# Tuning a minibinder against an Enterococcus phage protein

The target is a phage protein from Enterococcus, or possibly one domain of it.

Target sequence: MKFLRVSKYDYKFRDENGKYIRNEWTSYSDIGKKFEGKIFTLDDYKLVELKYINTVLEIAESLDINRFLLTQFEKSRDIDTLIEDNEFLKNMYNNLNKNKQIQLNNIPLVMKLLLREFIWGKLTHEQLVIHFGYDYYLYIGVNKENIENVEQIIKRHDLFYEEKSTSPY

Starting minibinder: MSERQRFREALKAASEQMFEEHGFRLRDLADDLRIVRRGGRYYVVVLGPLDEYVEEFVELLEEELNR

In silico complex, binder last:
Amino acid sequence: MKFLRVSKYDYKFRDENGKYIRNEWTSYSDIGKKFEGKIFTLDDYKLVELKYINTVLEIAESLDINRFLLTQFEKSRDIDTLIEDNEFLKNMYNNLNKNKQIQLNNIPLVMKLLLREFIWGKLTHEQLVIHFGYDYYLYIGVNKENIENVEQIIKRHDLFYEEKSTSPY
Amino acid sequence: MSERQRFREALKAASEQMFEEHGFRLRDLADDLRIVRRGGRYYVVVLGPLDEYVEEFVELLEEELNR
């Protein structure tokens, strides 16, 4: 299985050493802070979050994957610190447990919890593994024969990728 | 507060201080580090030759974890 490191960080803002040169938000907890003279809002955050979610959904559909096992699950942040009032997210948070089977139609809620760092865990399937890194990196593990298809899906959602031999998580 | 959350907060604080002092953050160092859970605690493992930025990041992280 090969890994792709996926993120919102455009290659054109990386210098010759690979350093990302913009002062750009890296987590949900940055909502309300200023970047390049603008307040970073929940709506700004959701636009990028949706790209990550739709990328994973399209990859899973292209591989005929209908469910994942949630492995290495931990509750991390108190759900009462959720910025928006969202009963669906709160209910999902309260009903998750180690090794729960997650149907594909529930992936948007579970990924919101993972990307916003309310929970820790991995989405696991024999053809596709999704690991959630720090600083808004996503690690997508896929079989070699599917790499080019997955790369095209990532590009269609205006995200960027780098090939990695392993996931650091 | 959970151990996972405490570790995340320490990582973010170290990354921000590293950025303020050197212009590098965890985003830029991720290939040189691995996060390992051992005995219910989280550790950072250096994967390559120790350089001054990786070493500084590990030191800042240890300071945050000891606050």

All structures and effects on binding described here are computed, not measured.

## 1. R4D and R8H

The first candidate combines R4D and R8H in binder helix 1 and ranks far worse than the start. Originally, Arg4 forms a salt bridge with target Glu74, and Arg8 with target Glu117. The candidate cannot be placed reliably, but removing positive charge opposite these acidic residues is a plausible cause.

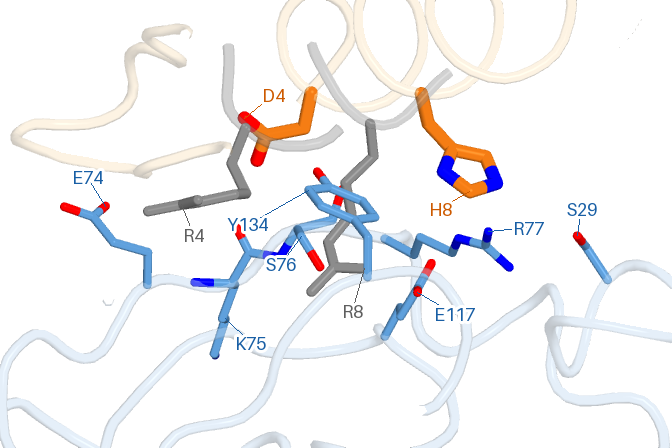
R4D and R8H near target Glu74, Glu117 and Tyr134, with old side chains gray, new ones orange and target residues blue. In every panel, a dashed line is a polar contact in that particular model; the discussion ignores those that don't recur across predictions.

## 2. S2D and F24R

Together, the loop substitutions S2D and F24R have a strongly negative predicted effect. In the starting binder, Ser2 hydrogen-bonds to the backbone of target Ser76, and Phe24 rests against target Lys19. Arginine might repel that lysine, but the modelled complex is too uncertain to tell.

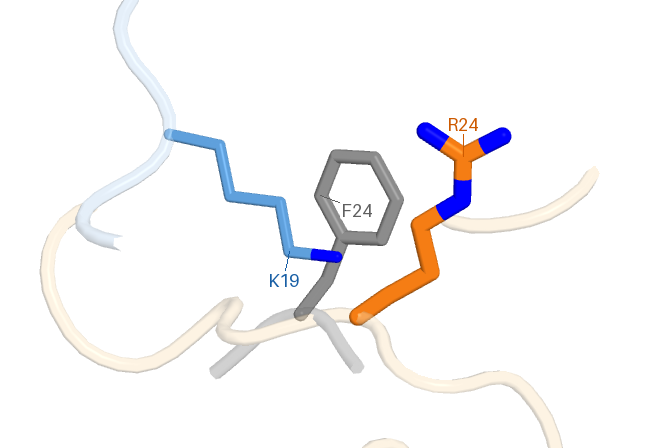
F24R beside target Lys19, with the candidate overlaid on the earlier pose.

## 3. D28T

D28T, in helix 2, leaves the ranking about the same. Asp28 contacts target Lys19 and hydrogen-bonds to the backbone of target Tyr20, whereas threonine only grazes the surface. New contacts elsewhere, including binder Leu26 against target Lys19, may compensate. The start remains the best design so far.

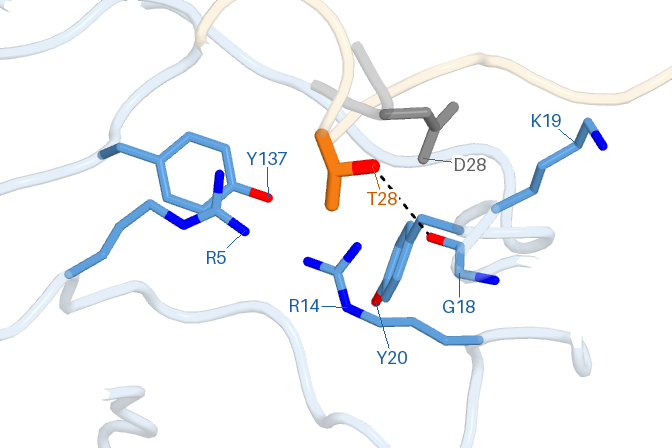
D28T among target Arg5, Arg14, Lys19 and Tyr20.

## 4. H22L and D28E

Pairing H22L with D28E is predicted to impair binding severely. His22, in helix 1, only brushes target Lys19. Glutamate keeps the charge of binder Asp28 but may be too long for its site. Without a dependable pose, the cause stays open.

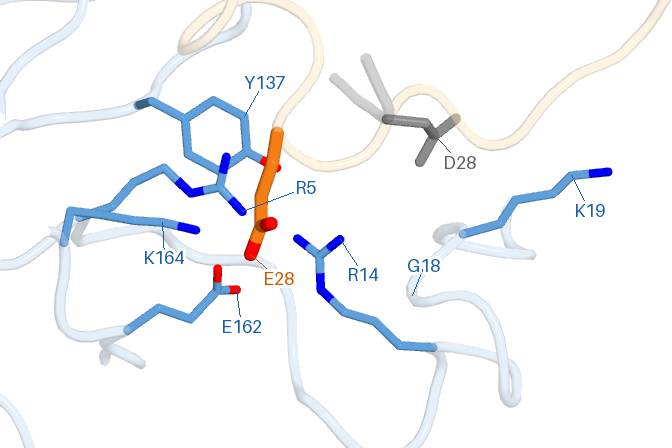
D28E near target Arg5, Arg14 and Lys19, superimposed on the earlier pose.

## 5. L11Q

The predicted effect of L11Q, in helix 1, is neutral. Polar glutamine lies against target Tyr134 as leucine does, suggesting that this contact does not require a fully hydrophobic side chain. The substitution is not kept.

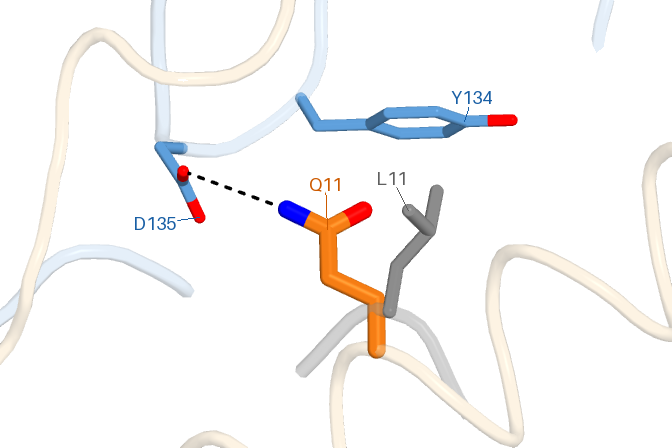
L11Q beside target Tyr134 and Asp135.

## 6. F7W

With F7W in helix 1, the candidate ranks better. Phenylalanine scarcely reaches target Tyr134, while the larger tryptophan packs against it, probably burying more of the aromatic surface. Binder Leu26 also gains contact with target Lys19. This becomes the best design so far.

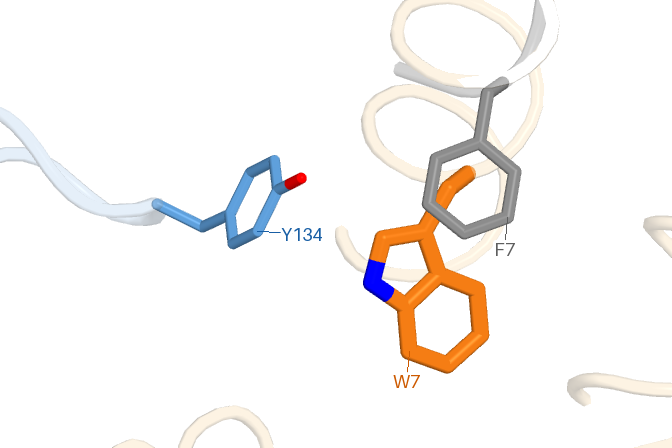
F7W next to target Tyr134.

## 7. R8E

R8E reverses a charge in helix 1 and is predicted to impair binding. Glutamate keeps the contact with target Tyr134 and forms a salt bridge with target Arg77. However, it replaces the attraction to target Glu117 with a like-charge encounter, which seems to outweigh the gain. Arg8 stays.

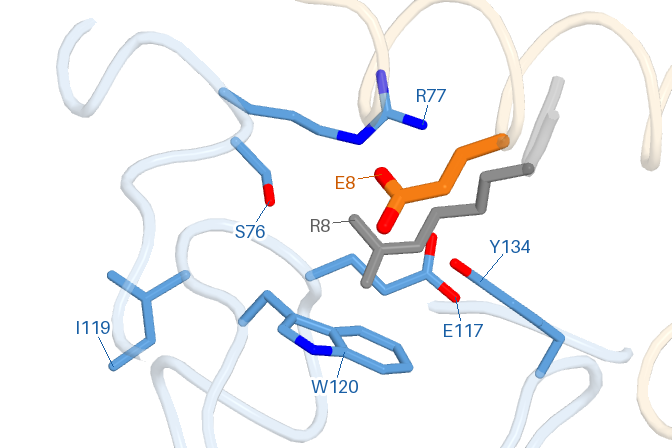
R8E among target Arg77, Glu117 and Tyr134.

## 8. Q5N

Shortening a helix 1 side chain with Q5N makes little difference to the ranking. Gln5 only skims target Ser76 and Arg77, while asparagine hydrogen-bonds to the Ser76 backbone. Such a bond may merely replace one to water. It is not carried forward.

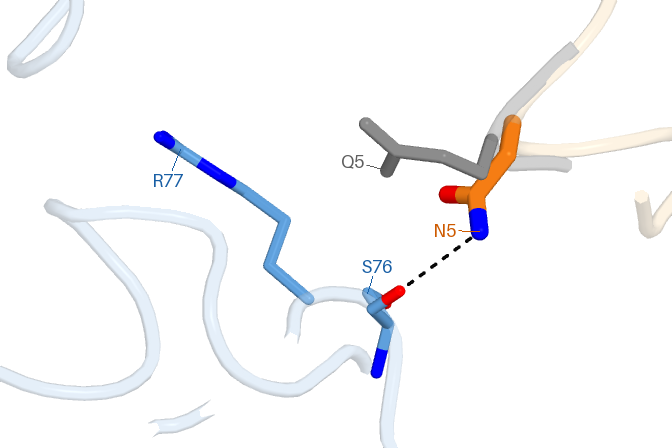
Q5N beside target Ser76 and Arg77.

## 9. F19I

F19I, further along helix 1, ranks worse and is dropped. The phenylalanine ring lies against target Arg22 and Asn23, but isoleucine makes only a glancing contact with Asn23. The shorter, branched side chain apparently cannot cover this target loop.

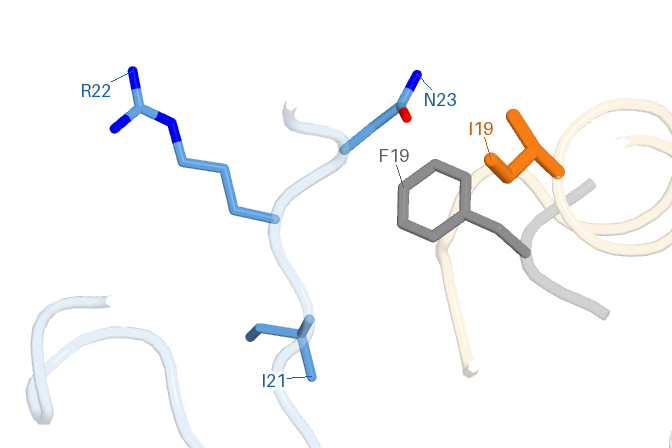
F19I near target Ile21, Arg22 and Asn23.

## 10. K12A

For K12A, in helix 1, the predicted effect is negative. Lysine hydrogen-bonds to target Thr26 and Ser27 and forms a salt bridge with target Asp30. Alanine makes no lasting contact. Those polar interactions seem worth more than relief from the nearby positive charge of target Lys33, and Lys12 stays.

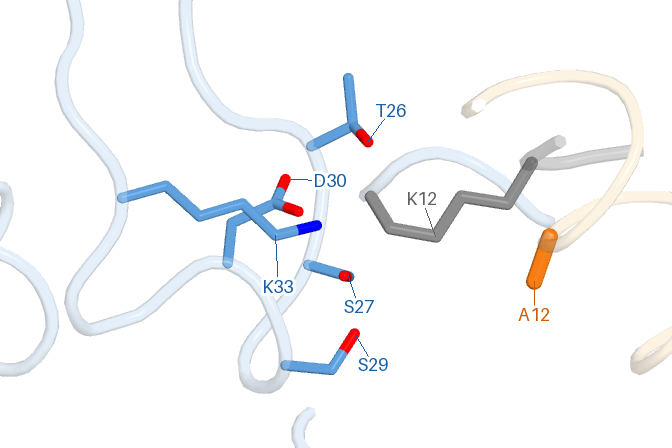
K12A opposite target Thr26, Ser27, Asp30 and Lys33.

## 11. R8Q and R27Y

R8Q and R27Y together are predicted to improve binding. Gln8 gives up the salt bridge to target Glu117 but still packs there, and it hydrogen-bonds to target Arg77. Binder Glu9 also pairs with that arginine.

In helix 2, Tyr27 keeps arginine's contacts with target Tyr9, Tyr20 and Tyr137, reaches target Thr26, and hydrogen-bonds to the backbone of target Glu24. A ring plausibly suits this tyrosine-rich patch, though neither substitution can be credited alone. Both are carried forward.

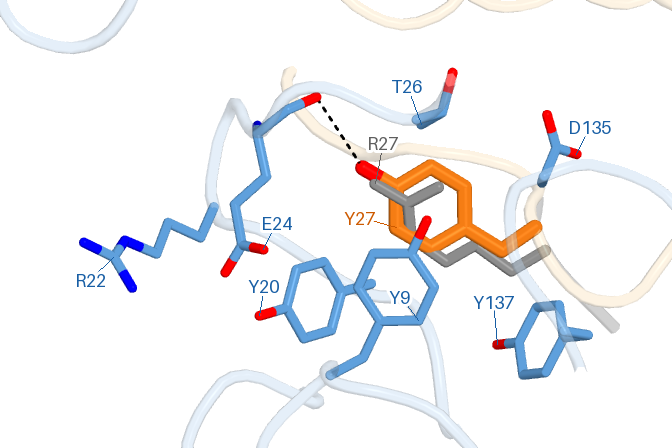
R27Y among target Tyr9, Tyr20, Glu24, Thr26 and Tyr137.

## 12. R4N and Y53W

The candidate carrying R4N and Y53W ranks far worse and is discarded. Asn4 hydrogen-bonds to target Glu74 and Tyr134 and still touches target Trp120, but lacks arginine's salt bridge to Glu74. In helix 3, Trp53 meets target Lys19 as tyrosine does. The lost charge is the likelier cause, although the added bulk cannot be excluded.

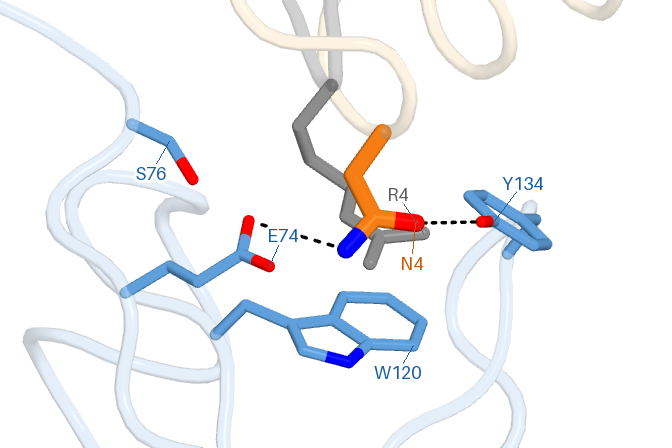
R4N near target Glu74, Ser76, Trp120 and Tyr134.

## 13. E9F

E9F, in helix 1, has a negative predicted effect. The salt bridge from Glu9 to target Arg77 disappears, and phenylalanine finds no stable partner. Binder Ser2, Arg4 and Gln5 also lose contacts with the same target loop, suggesting that the charge pair helps seat this end of the binder. Glu9 is retained.

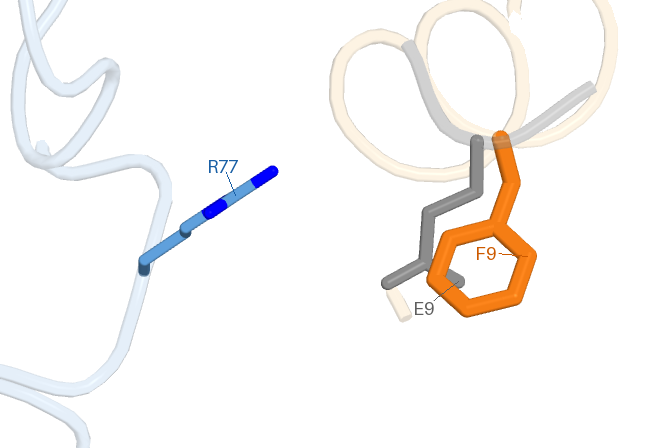
E9F beside target Arg77.

## 14. Y27F and E59R

Combining Y27F with E59R is predicted to improve binding greatly. Phe27 loses the hydrogen bond to target Glu24 but keeps tyrosine's packing, adds contact with target Asp135, and hydrogen-bonds through its backbone to target Arg5. The ring may settle better without its hydroxyl.

Binder position 59, in helix 3, has no persistent target contact before or after, but an indirect contribution remains possible. Both substitutions enter the best design so far.

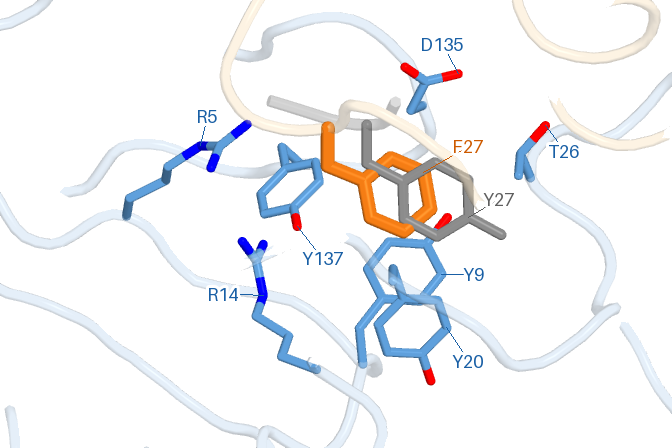
Y27F among target Arg5, Tyr9, Tyr20, Asp135 and Tyr137.

## 15. Q8E and F27M

With Q8E and F27M, the design ranks far worse, and neither is kept. The binder shifts, and Glu8 touches target Trp120 instead of glutamine's partners, Glu117 and Tyr134. Met27 retains only target Tyr9 and Tyr20. Repulsion from target Glu117, as suspected for R8E, and loss of the flat ring could both contribute.

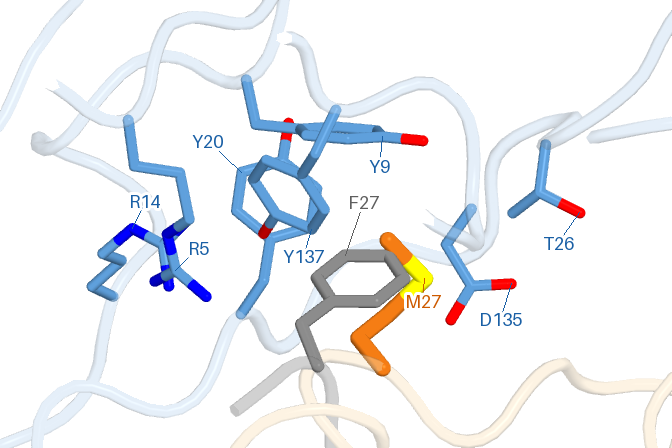
F27M near target Tyr9, Tyr20, Thr26 and Tyr137.

## 16. K12H and A30T

The predicted effect of K12H with A30T is positive. Histidine gives up lysine's salt bridge and its bonds to target Thr26 and Ser27, instead packing against and hydrogen-bonding to target Asp30. Being mostly neutral, it probably also eases repulsion from target Lys33. In helix 2, Thr30 touches the target only lightly, as alanine does. Their separate contributions are unknown, and both are kept.

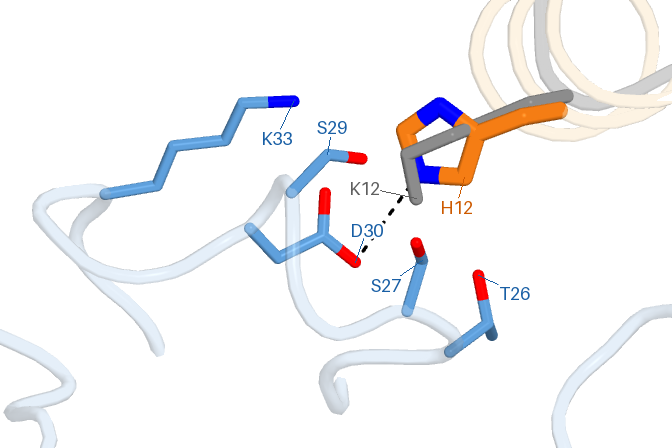
K12H opposite target Thr26, Ser27, Asp30 and Lys33.

## What the predictions favor

Candidate 16 is the best overall and ranks far better than the start. It carries F7W, R8Q, K12H, R27F, A30T and E59R.

Final sequence: MSERQRWQEALHAASEQMFEEHGFRLFDLTDDLRIVRRGGRYYVVVLGPLDEYVEEFVRLLEEELNR

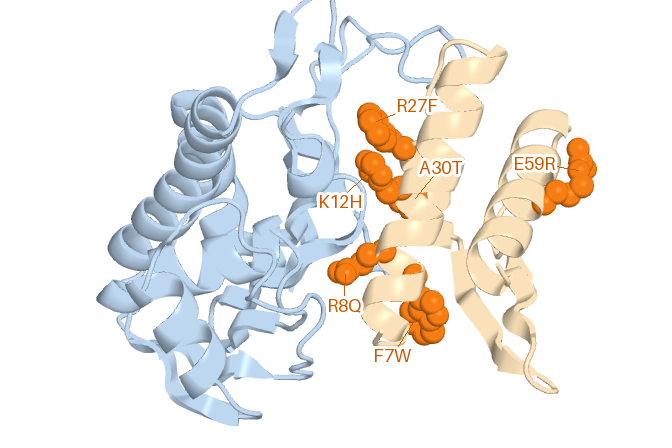
The final complex, with the target pale blue, the binder pale orange and side chains that differ from the start as orange spheres.

Binder helices 1 and 2 carry most of the modelled interface. In helix 1, the predictions favor complementary charges: Arg4 opposite target Glu74, and Glu9 opposite target Arg77. They also favor large aromatic side chains at positions 7 and 19, and a polar residue at 12 that can engage target Asp30. Position 8 accommodates arginine or glutamine.

In helix 2, they favor an aromatic ring at position 27 among target Tyr9, Tyr20 and Tyr137. Phenylalanine fares best there, although the evidence comes from paired substitutions. Nearby, binder Asp28 and Asp31 complement target Arg5, though threonine at 28 is tolerated in the starting design.

The predictions argue against an acid at position 8, loss of charge at 4 or 9, alanine at 12, and aliphatic replacements for the rings at 19 and 27.